Researcher: The target is a gamma-glutamylcyclotransferase family protein from Alphaproteobacteria: MTHRVFVYGTLKSGFPNHHLLKGCECFGGAASVPTYKMIENGFPVILPDPQGKPLAGEIYTVDDETLARLDRLEREGSSYDRKLIDVTLQLASGERLPTKAFIYVGREERFGRAFARGPFYETVNERGELDWKAGA

The starting nanobody, numbered sequentially along its chain, is: DVQLVESGGGLVQAGGSLGLSCAASGTTISNKVVGWYRQAPGKQREMVATSGDGDPPRYADSAKGRFTISRDNAKNTVYLQMNSLKPEDTAVYYCNYVRFSPGKPGVHYWGQGTQVTVSS

The predicted pose of the binder on its target:
Amino acid sequence: MTHRVFVYGTLKSGFPNHHLLKGCECFGGAASVPTYKMIENGFPVILPDPQGKPLAGEIYTVDDETLARLDRLEREGSSYDRKLIDVTLQLASGERLPTKAFIYVGREERFGRAFARGPFYETVNERGELDWKAGA
Amino acid sequence: DVQLVESGGGLVQAGGSLGLSCAASGTTISNKVVGWYRQAPGKQREMVATSGDGDPPRYADSAKGRFTISRDNAKNTVYLQMNSLKPEDTAVYYCNYVRFSPGKPGVHYWGQGTQVTVSS
């Protein structure tokens, strides 16, 4: 079985954990439909927030084995939750195509105090999407 | 070498139906966004239907309720069933898939097109 995963942090191409996606087909650049706030502590953490921004990222198609490895990296159920969200694919034509993908969202129990302290990551791309570049 | 070959176009009376197919070679359509676009004379190419593998299809408003995109990954083929055809559906119909690279916008790869003509 195959799954789509939206990555916005250390799993992106050119970032330290991207090797876990080696051999996976890329769906390319995308943006989240839900909005988030982001903090950074050597790696990005997001929580949903209606006053936040969409995320810029990349989508990859993964099999069950790879998804299980990603869940272990993210400590799914402990540090992060894997959620299915709406995303939009960016085409060179300017079209944006909807699809769905899993995202790893920080758990408030784990990261809520860090979010209360801030500061929030605020760097956006030309479309106003949060575009994490630190630690590259 | 990647090829997309459309077939099934032709002349049909208003109210009729027509089924288009698109055979892909040199790539697989599994896990790809596929679609049908059309271009009438003097108009820009427009989306008719798109589908990601496992996603609900999307349709242009002009196609909703009348057209159905489908795929057969085993035959590496994309289909467009067109019902209740109208003269304004007259166009060249192009199948496509989208190729993605990390961190870059997706790029359409197009077939050669098949003419659909709907007479009054």
């Amino acid at each position: 079985m195959t799954h789509r995963v939206f990555v916005y942090g250390t799993l992106k191409s050119g970032f330290p954990n991207h090797h876990l996606l080696k051999g996976c087909e890329c769906f390319g650049g995308a943006a989240s439909v839900p909005t988030y706030k982001m903090i950074e502590n050597g790696f990005p953490v997001i929580l949903p927030d209606p006053q936040g921004k969409p995320l810029a990222g990349e989508i990859y198609t993964v099999d069950d084995e790879t998804l299980a490895r990603l869940d272990r990296l993210e400590r799914e159920g402990s540090s992060y939750d894997r959620k299915l969200i709406d995303v939009t694919l960016q085409l060179a034509s300017g079209e944006r195509l909807p699809t769905k993908a899993f995202i790893y969202v920080g758990r408030e129990e784990r990261f809520g105090r860090a979010f209360a302290r801030g500061p929030f990551y605020e760097t956006v791309n030309e479309r106003g999407e949060l575009d994490w570049k630190a630690g590259a | 070498d990647v090829q997309l070959v459309e077939s099934g176009g032709g002349l049909v009376q208003a109210g009729g139906s027509l089924g288009l197919s698109c055979a892909a070679s040199g790539t697989t359509i599994s896990n790809k966004v596929v679609g049908w676009y059309r271009q009438a004379p003097g108009k820009q190419r427009e989306m008719v239907a798109t589908s990601g593998d496992g996603d609900p299809p999307r349709y242009a408003d002009s196609a909703k309720g009348r057209f159905t995109i489908s795929r057969d990954n085993a035959k590496n083929t994309v289909y467009l069933q067109m019902n209740s055809l109208k003269p304004e559906d007259t166009a060249v119909y192009y199948c496509n898939y989208v190729r993605f690279s990390p961190g870059k916008p997706g790029v359409h790869y197009w077939g050669q097109g098949t003419q659909v003509t709907v007479s009054s």

Modeller: Every structure and outcome here is a model's prediction, not a measurement.

Researcher: The first candidate puts histidine in place of binder Ser30, leucine for Val33 and methionine for Gly106. On the target, Ser30 grazes Glu25, Val33 rests on Phe27 and Leu97, and Gly106 pairs backbones with Gln90 and Ala92. Does this improve binding?

Modeller: No, predicted binding is far worse, with no reliable pose. That CDR3 backbone pairing may need glycine's flexibility.

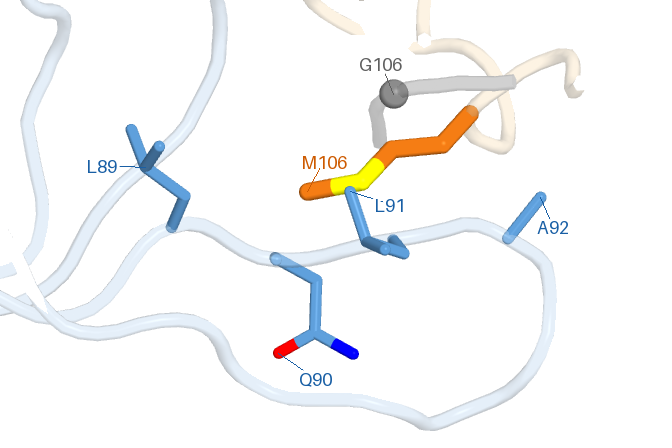
Methionine in place of Gly106, overlaid on the earlier pose near Gln90 and Ala92, with old side chains gray, new ones orange and target residues blue. Each close-up shows one of several predicted models, with close polar atoms joined by dashes; a bond that most other predictions lack is treated as absent in the text.

Researcher: Take phenylalanine in place of Asp55, tyrosine for Phe100 and aspartate for Ser101. Asp55 salt-bridges target Arg4 and hydrogen-bonds Thr99, Phe100 lies against target Cys26, Phe27, Gly28, Leu89 and Leu91, and Ser101 brushes Cys26. Does the interaction weaken?

Modeller: Yes, sharply, and the prediction finds no dependable placement. Losing the charge pair or burying a hydroxyl could be responsible.

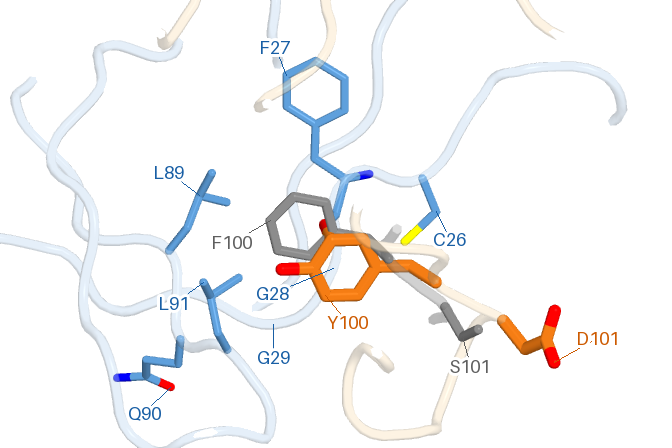
Tyrosine for Phe100 and aspartate for Ser101, near target Phe27 and Leu91.

Researcher: Does glycine in place of Ser30, with tryptophan for Phe100 and tyrosine for His108, disrupt association? His108 touches target Leu91 and hydrogen-bonds Glu95.

Modeller: Yes, predicted association is worse. Tyr108 keeps both contacts, but Gly30 makes nothing steady and Trp100 loses target Cys26. The larger ring may fit less well.

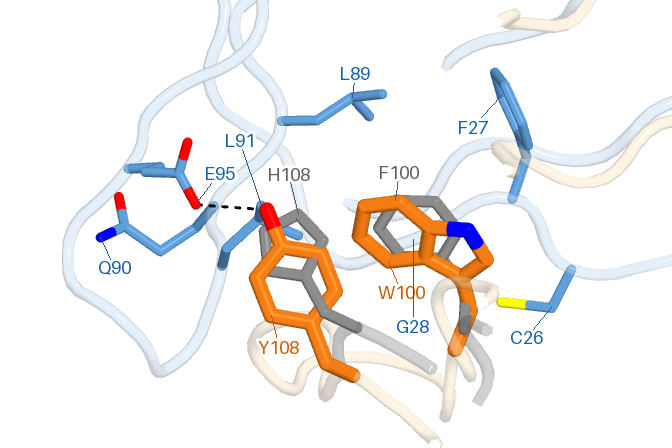
Tryptophan for Phe100 and tyrosine for His108, near target Leu91 and Glu95.

Researcher: Characterise isoleucine in place of Ser30, arginine for Lys32 and aspartate for His108. Lys32, in CDR1, salt-bridges target Glu25.

Modeller: Severely impaired predicted binding, without a credible pose. Target Glu95 may repel Asp108.

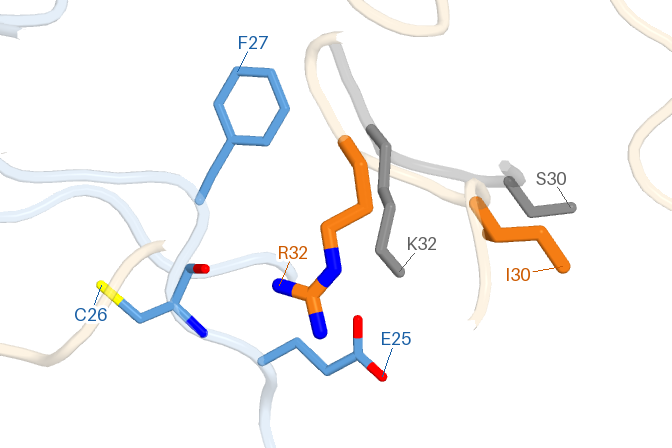
Arginine for Lys32 and isoleucine for Ser30, near target Glu25.

Researcher: Does alanine in place of Asp53, with methionine for Phe100 and lysine for Gly103, weaken or strengthen binding? The backbones of Asp53 and Gly103 hydrogen-bond target Arg4 and Glu58, respectively.

Modeller: Predicted binding weakens, despite new hydrogen bonds from binder Asn31 and Arg58. Ala53 keeps its bond, Lys103 trades target Glu58 for Ser13, and Met100 retains only Phe27 and Gly28. Methionine probably covers this hydrophobic patch less fully. The starting design remains the incumbent.

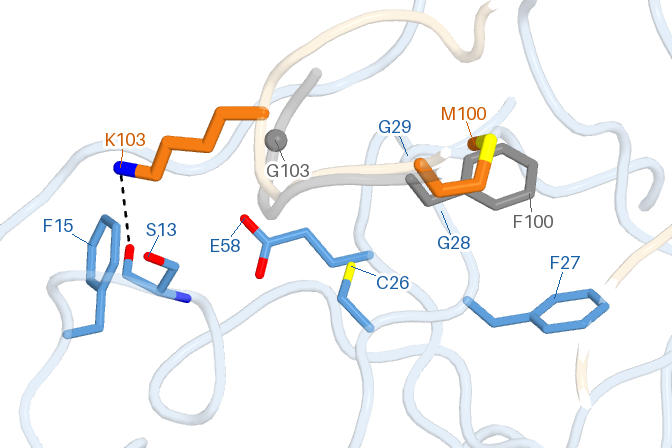
Methionine for Phe100 and lysine for Gly103, near target Ser13, Phe27 and Glu58.

Researcher: Does glycine in place of Ser101, with arginine for both Lys104 and Gly106, improve binding? Lys104 only skims target Gly29.

Modeller: No, it is predicted to be much worse, with placement uncertain. A bulky residue at 106 may disturb the backbone pairing.

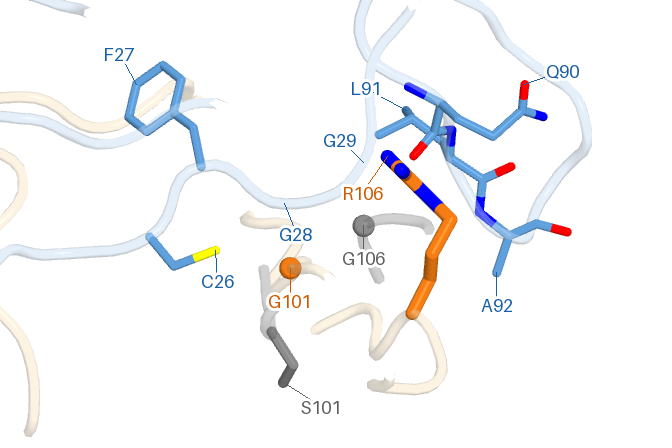
Arginine for Gly106 and glycine for Ser101, overlaid on the earlier pose near target Gly28 and Ala92.

Researcher: Consider asparagine in place of Lys32, phenylalanine for Gly52 and glutamine for His108. Gly52, in CDR2, hardly reaches target Arg4. Does the interaction weaken?

Modeller: No, the predicted interaction tightens greatly, and this becomes the incumbent. Phe52 nestles against target Arg4, Phe27, Leu89 and Thr99. Asn32 gives up the salt bridge, Gln108 keeps only Leu91, and binder Asn31, Val33 and Asp55 lose some packing. Filling the space beside glycine plausibly outweighs those losses, though no swap is tested alone.

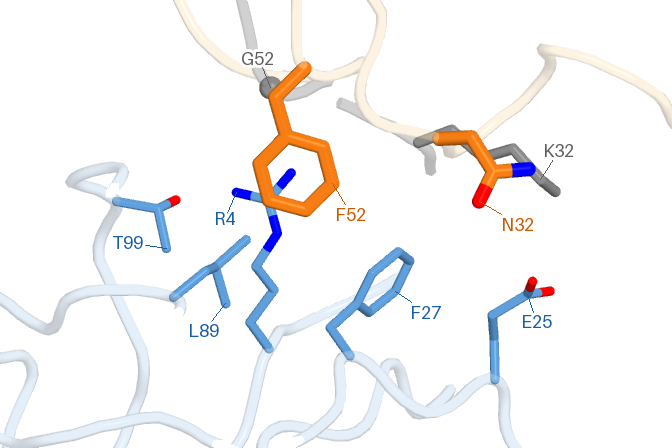
Phenylalanine for Gly52 and asparagine for Lys32, near target Arg4, Glu25 and Phe27.

Researcher: On this incumbent, does histidine in place of Asn32, with tyrosine for Val33 and phenylalanine for Asp55, disrupt association? Asn32 grazes target Glu25 and Phe27, and Val33 now just skims Leu89 and Leu97.

Modeller: Yes, badly, in the prediction. His32 hydrogen-bonds target Glu25, Tyr33 presses on both leucines, and Phe55 lies against target Arg4 and Lys100. The added contact apparently cannot replace aspartate's salt bridge and hydrogen bond.

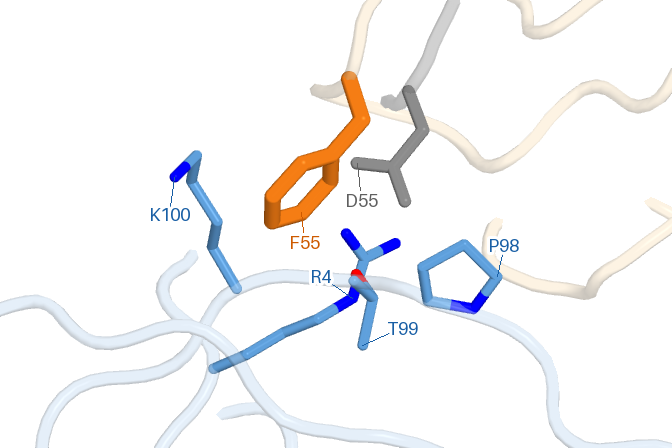
Phenylalanine for Asp55, near target Arg4, Thr99 and Lys100.

Researcher: Characterise tyrosine in place of both Asn32 and Phe52, with tryptophan for Arg58, which rests on target Pro98.

Modeller: Greatly impaired predicted binding. Tyr32 finds no stable partner, Trp58 keeps Pro98, and Tyr52 loses target Leu89 and Thr99. Some packing appears elsewhere, but binder Tyr37 loses its hydrogen bond to target Glu95 and Phe100 leaves Leu91. The larger rings may shift the whole interface.

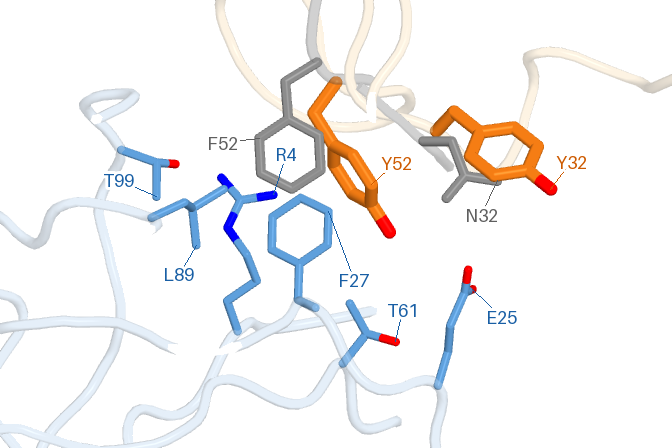
Tyrosine for Phe52 and Asn32, near target Arg4, Phe27 and Leu89.

Researcher: Does asparagine in place of both Asp55 and Arg58, with leucine for Phe100, weaken or strengthen binding?

Modeller: Predicted binding weakens steeply, and no pose is trustworthy. Asparagine lacks the charge for target Arg4, and leucine may underfill the hydrophobic patch.

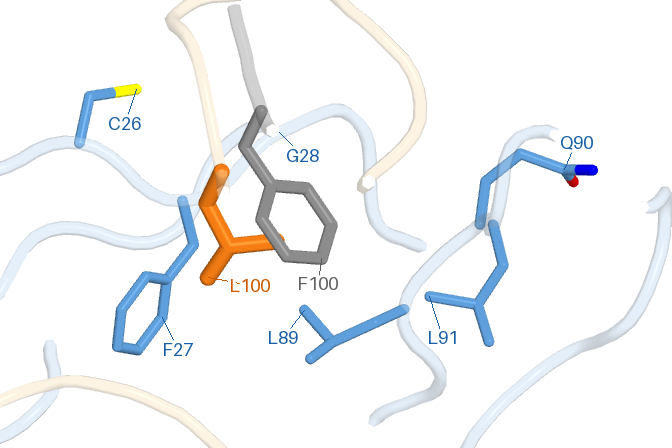
Leucine for Phe100, near target Phe27, Leu89 and Leu91.

Researcher: Does tryptophan in place of Val98, with glutamate for Pro102 and aspartate for Gly106, improve binding? Val98 touches target Leu91, and Pro102 sits against Ser13 and Cys26.

Modeller: No, predicted binding is far worse and the pose unresolved. Replacing both proline and glycine may reshape CDR3.

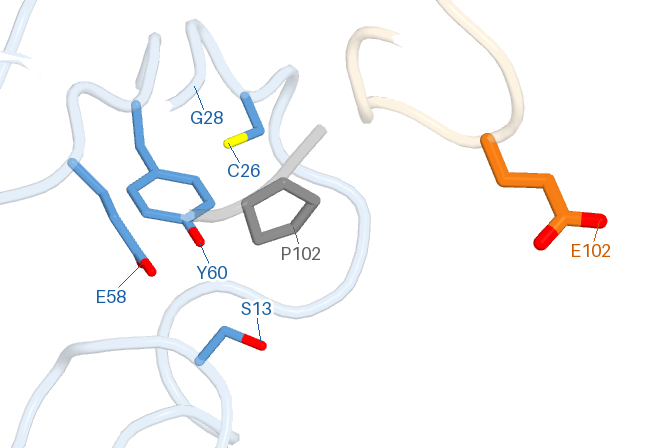
Glutamate for Pro102, overlaid on the earlier pose near target Ser13, Cys26 and Glu58.

Researcher: Does tyrosine in place of Asn32, with glutamine for Phe52 and histidine for Pro102, weaken the interaction?

Modeller: Yes, the modelled interaction is much weaker. Tyr32 meets target Glu25, and His102 keeps proline's contacts while adding a hydrogen bond to Tyr60. Gln52, however, only hydrogen-bonds Thr99, so lost aromatic packing is a likely cost.

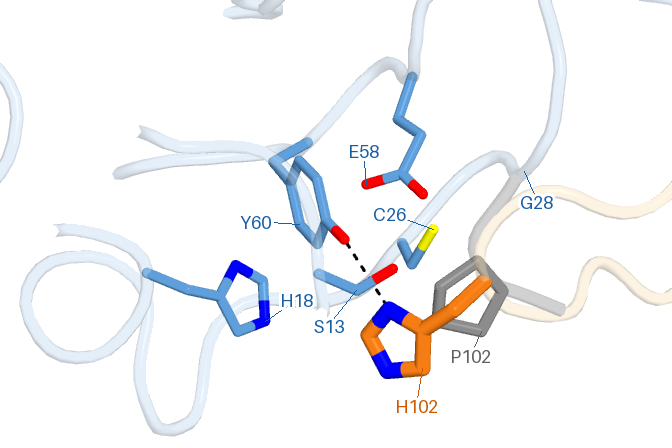
Histidine for Pro102, near target Ser13, Cys26 and Tyr60.

Researcher: Does glutamine in place of Asn31, with glutamate for Val33 and leucine for Pro102, disrupt association? Asn31 lightly touches target Phe27.

Modeller: Yes, predicted association suffers heavily, with no convincing pose. Glu33 would put a charge beside the target's leucines, and CDR3 may miss proline's rigidity.

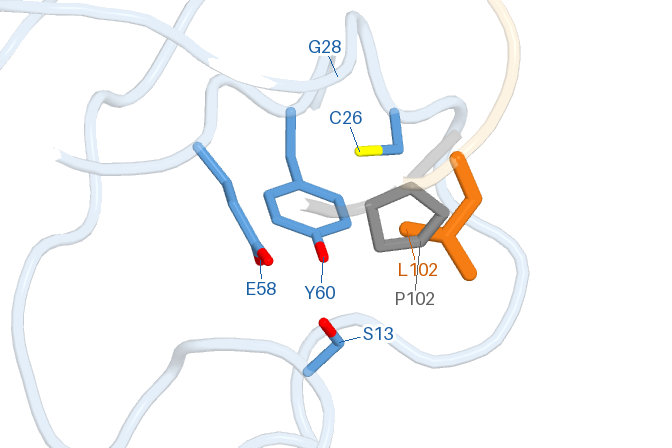
Leucine for Pro102, near target Ser13 and Cys26.

Researcher: Characterise arginine in place of Asn31, serine for Gly54 and glutamate for Ser101. Gly54 grazes target Arg4, while Ser101 brushes Cys26, Gly28 and Gly29.

Modeller: Improved predicted binding, making this the incumbent. Arg31 salt-bridges target Glu25, while Ser54 and Glu101 remain peripheral. Binder Asp53 exchanges its backbone bond to Arg4 for a salt bridge, Asn32 settles on target Phe27, and Gly103 pairs backbones with target Gly28. Better charge matching probably helps, though the swaps cannot be separated.

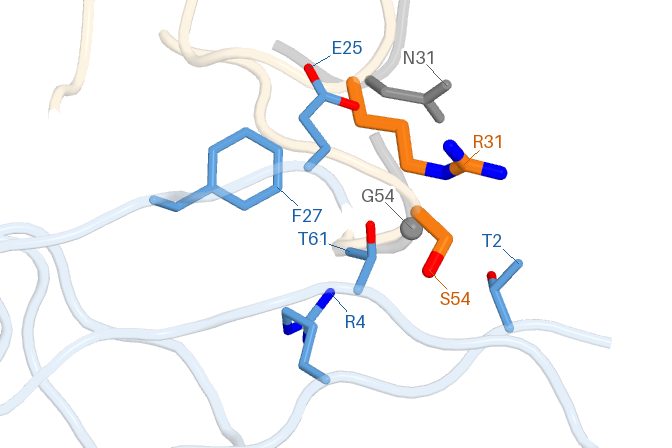
Arginine for Asn31 and serine for Gly54, near target Arg4 and Glu25.

Researcher: From there, does leucine in place of Phe52, with tyrosine for Asp55 and aspartate for Gly106, weaken or strengthen binding?

Modeller: It weakens greatly in the prediction, leaving no reliable pose. Ring packing, a salt bridge and backbone pairing are all at risk together.

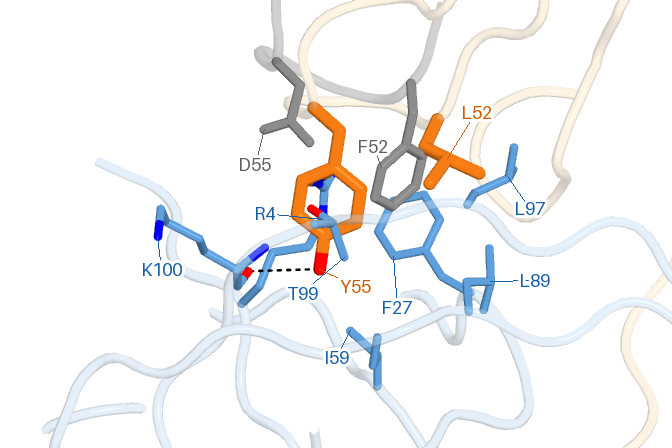
Leucine for Phe52 and tyrosine for Asp55, near target Arg4, Phe27 and Thr99.

Researcher: Does lysine in place of Arg31, with aspartate for Pro102 and leucine for Gly106, improve binding?

Modeller: No, predicted binding is far worse, and placement is doubtful. Lysine keeps the positive charge, so the CDR3 swaps seem likelier causes.

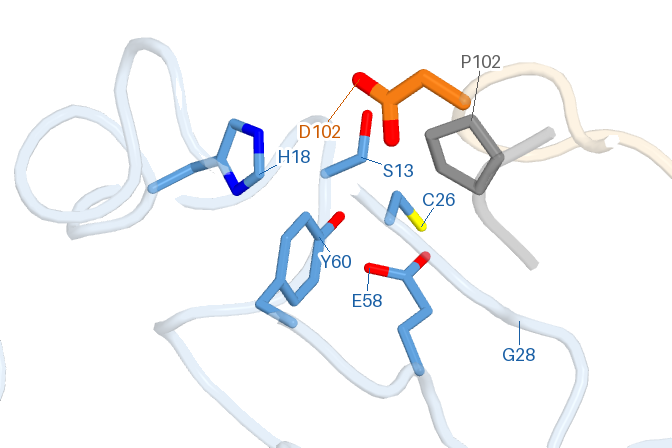
Aspartate for Pro102, overlaid on the earlier pose near target Ser13 and Glu58.

Researcher: Does leucine in place of Phe52, with proline for Arg58 and aspartate for Pro102, weaken the interaction? Arg58 now also hydrogen-bonds the backbone of target Pro98.

Modeller: Yes, the predicted loss is large. Leu52 keeps only target Thr99, Pro58 touches Pro98 without the hydrogen bond, and Asp102 loses Cys26. Binder Asn32 and Val33 lose packing, and Asp53 its salt bridge. Leucine may be too small to support the surrounding contacts.

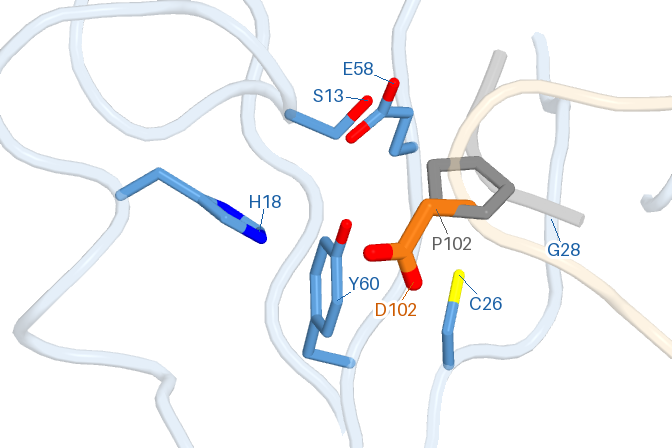
Aspartate for Pro102, near target Ser13, Cys26 and Glu58.

Researcher: Which design is best overall?

Modeller: The incumbent carrying Arg31, Asn32, Phe52, Ser54, Glu101 and Gln108, predicted to bind far better than the start: DVQLVESGGGLVQAGGSLGLSCAASGTTISRNVVGWYRQAPGKQREMVATSFDSDPPRYADSAKGRFTISRDNAKNTVYLQMNSLKPEDTAVYYCNYVRFEPGKPGVQYWGQGTQVTVSS

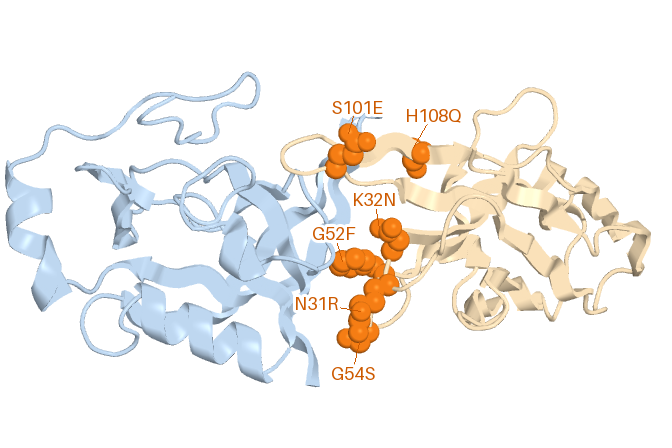
The final complex, with the target pale blue, the binder pale orange and changed side chains as orange spheres.

Researcher: What does this target want from a binder?

Modeller: The predictions favor phenylalanines at binder positions 52 and 100, covering the target's hydrophobic patch around Phe27, Leu89 and Leu91, flanked by valines at 33 and 98. Around that, they favor matched polar groups: binder Arg31 facing target Glu25, Asp53 and Asp55 facing Arg4, Tyr37 bonding to Glu95, and Arg58 to the Pro98 backbone. In CDR3, they favor keeping Pro102, Gly103, Pro105 and Gly106, which probably shape the loop for backbone pairing with the target.

They disfavor replacing either phenylalanine, even with another aromatic, removing the charge at 55, or substituting Pro102 or Gly106. Since swaps always come in groups, each of these preferences is an inference.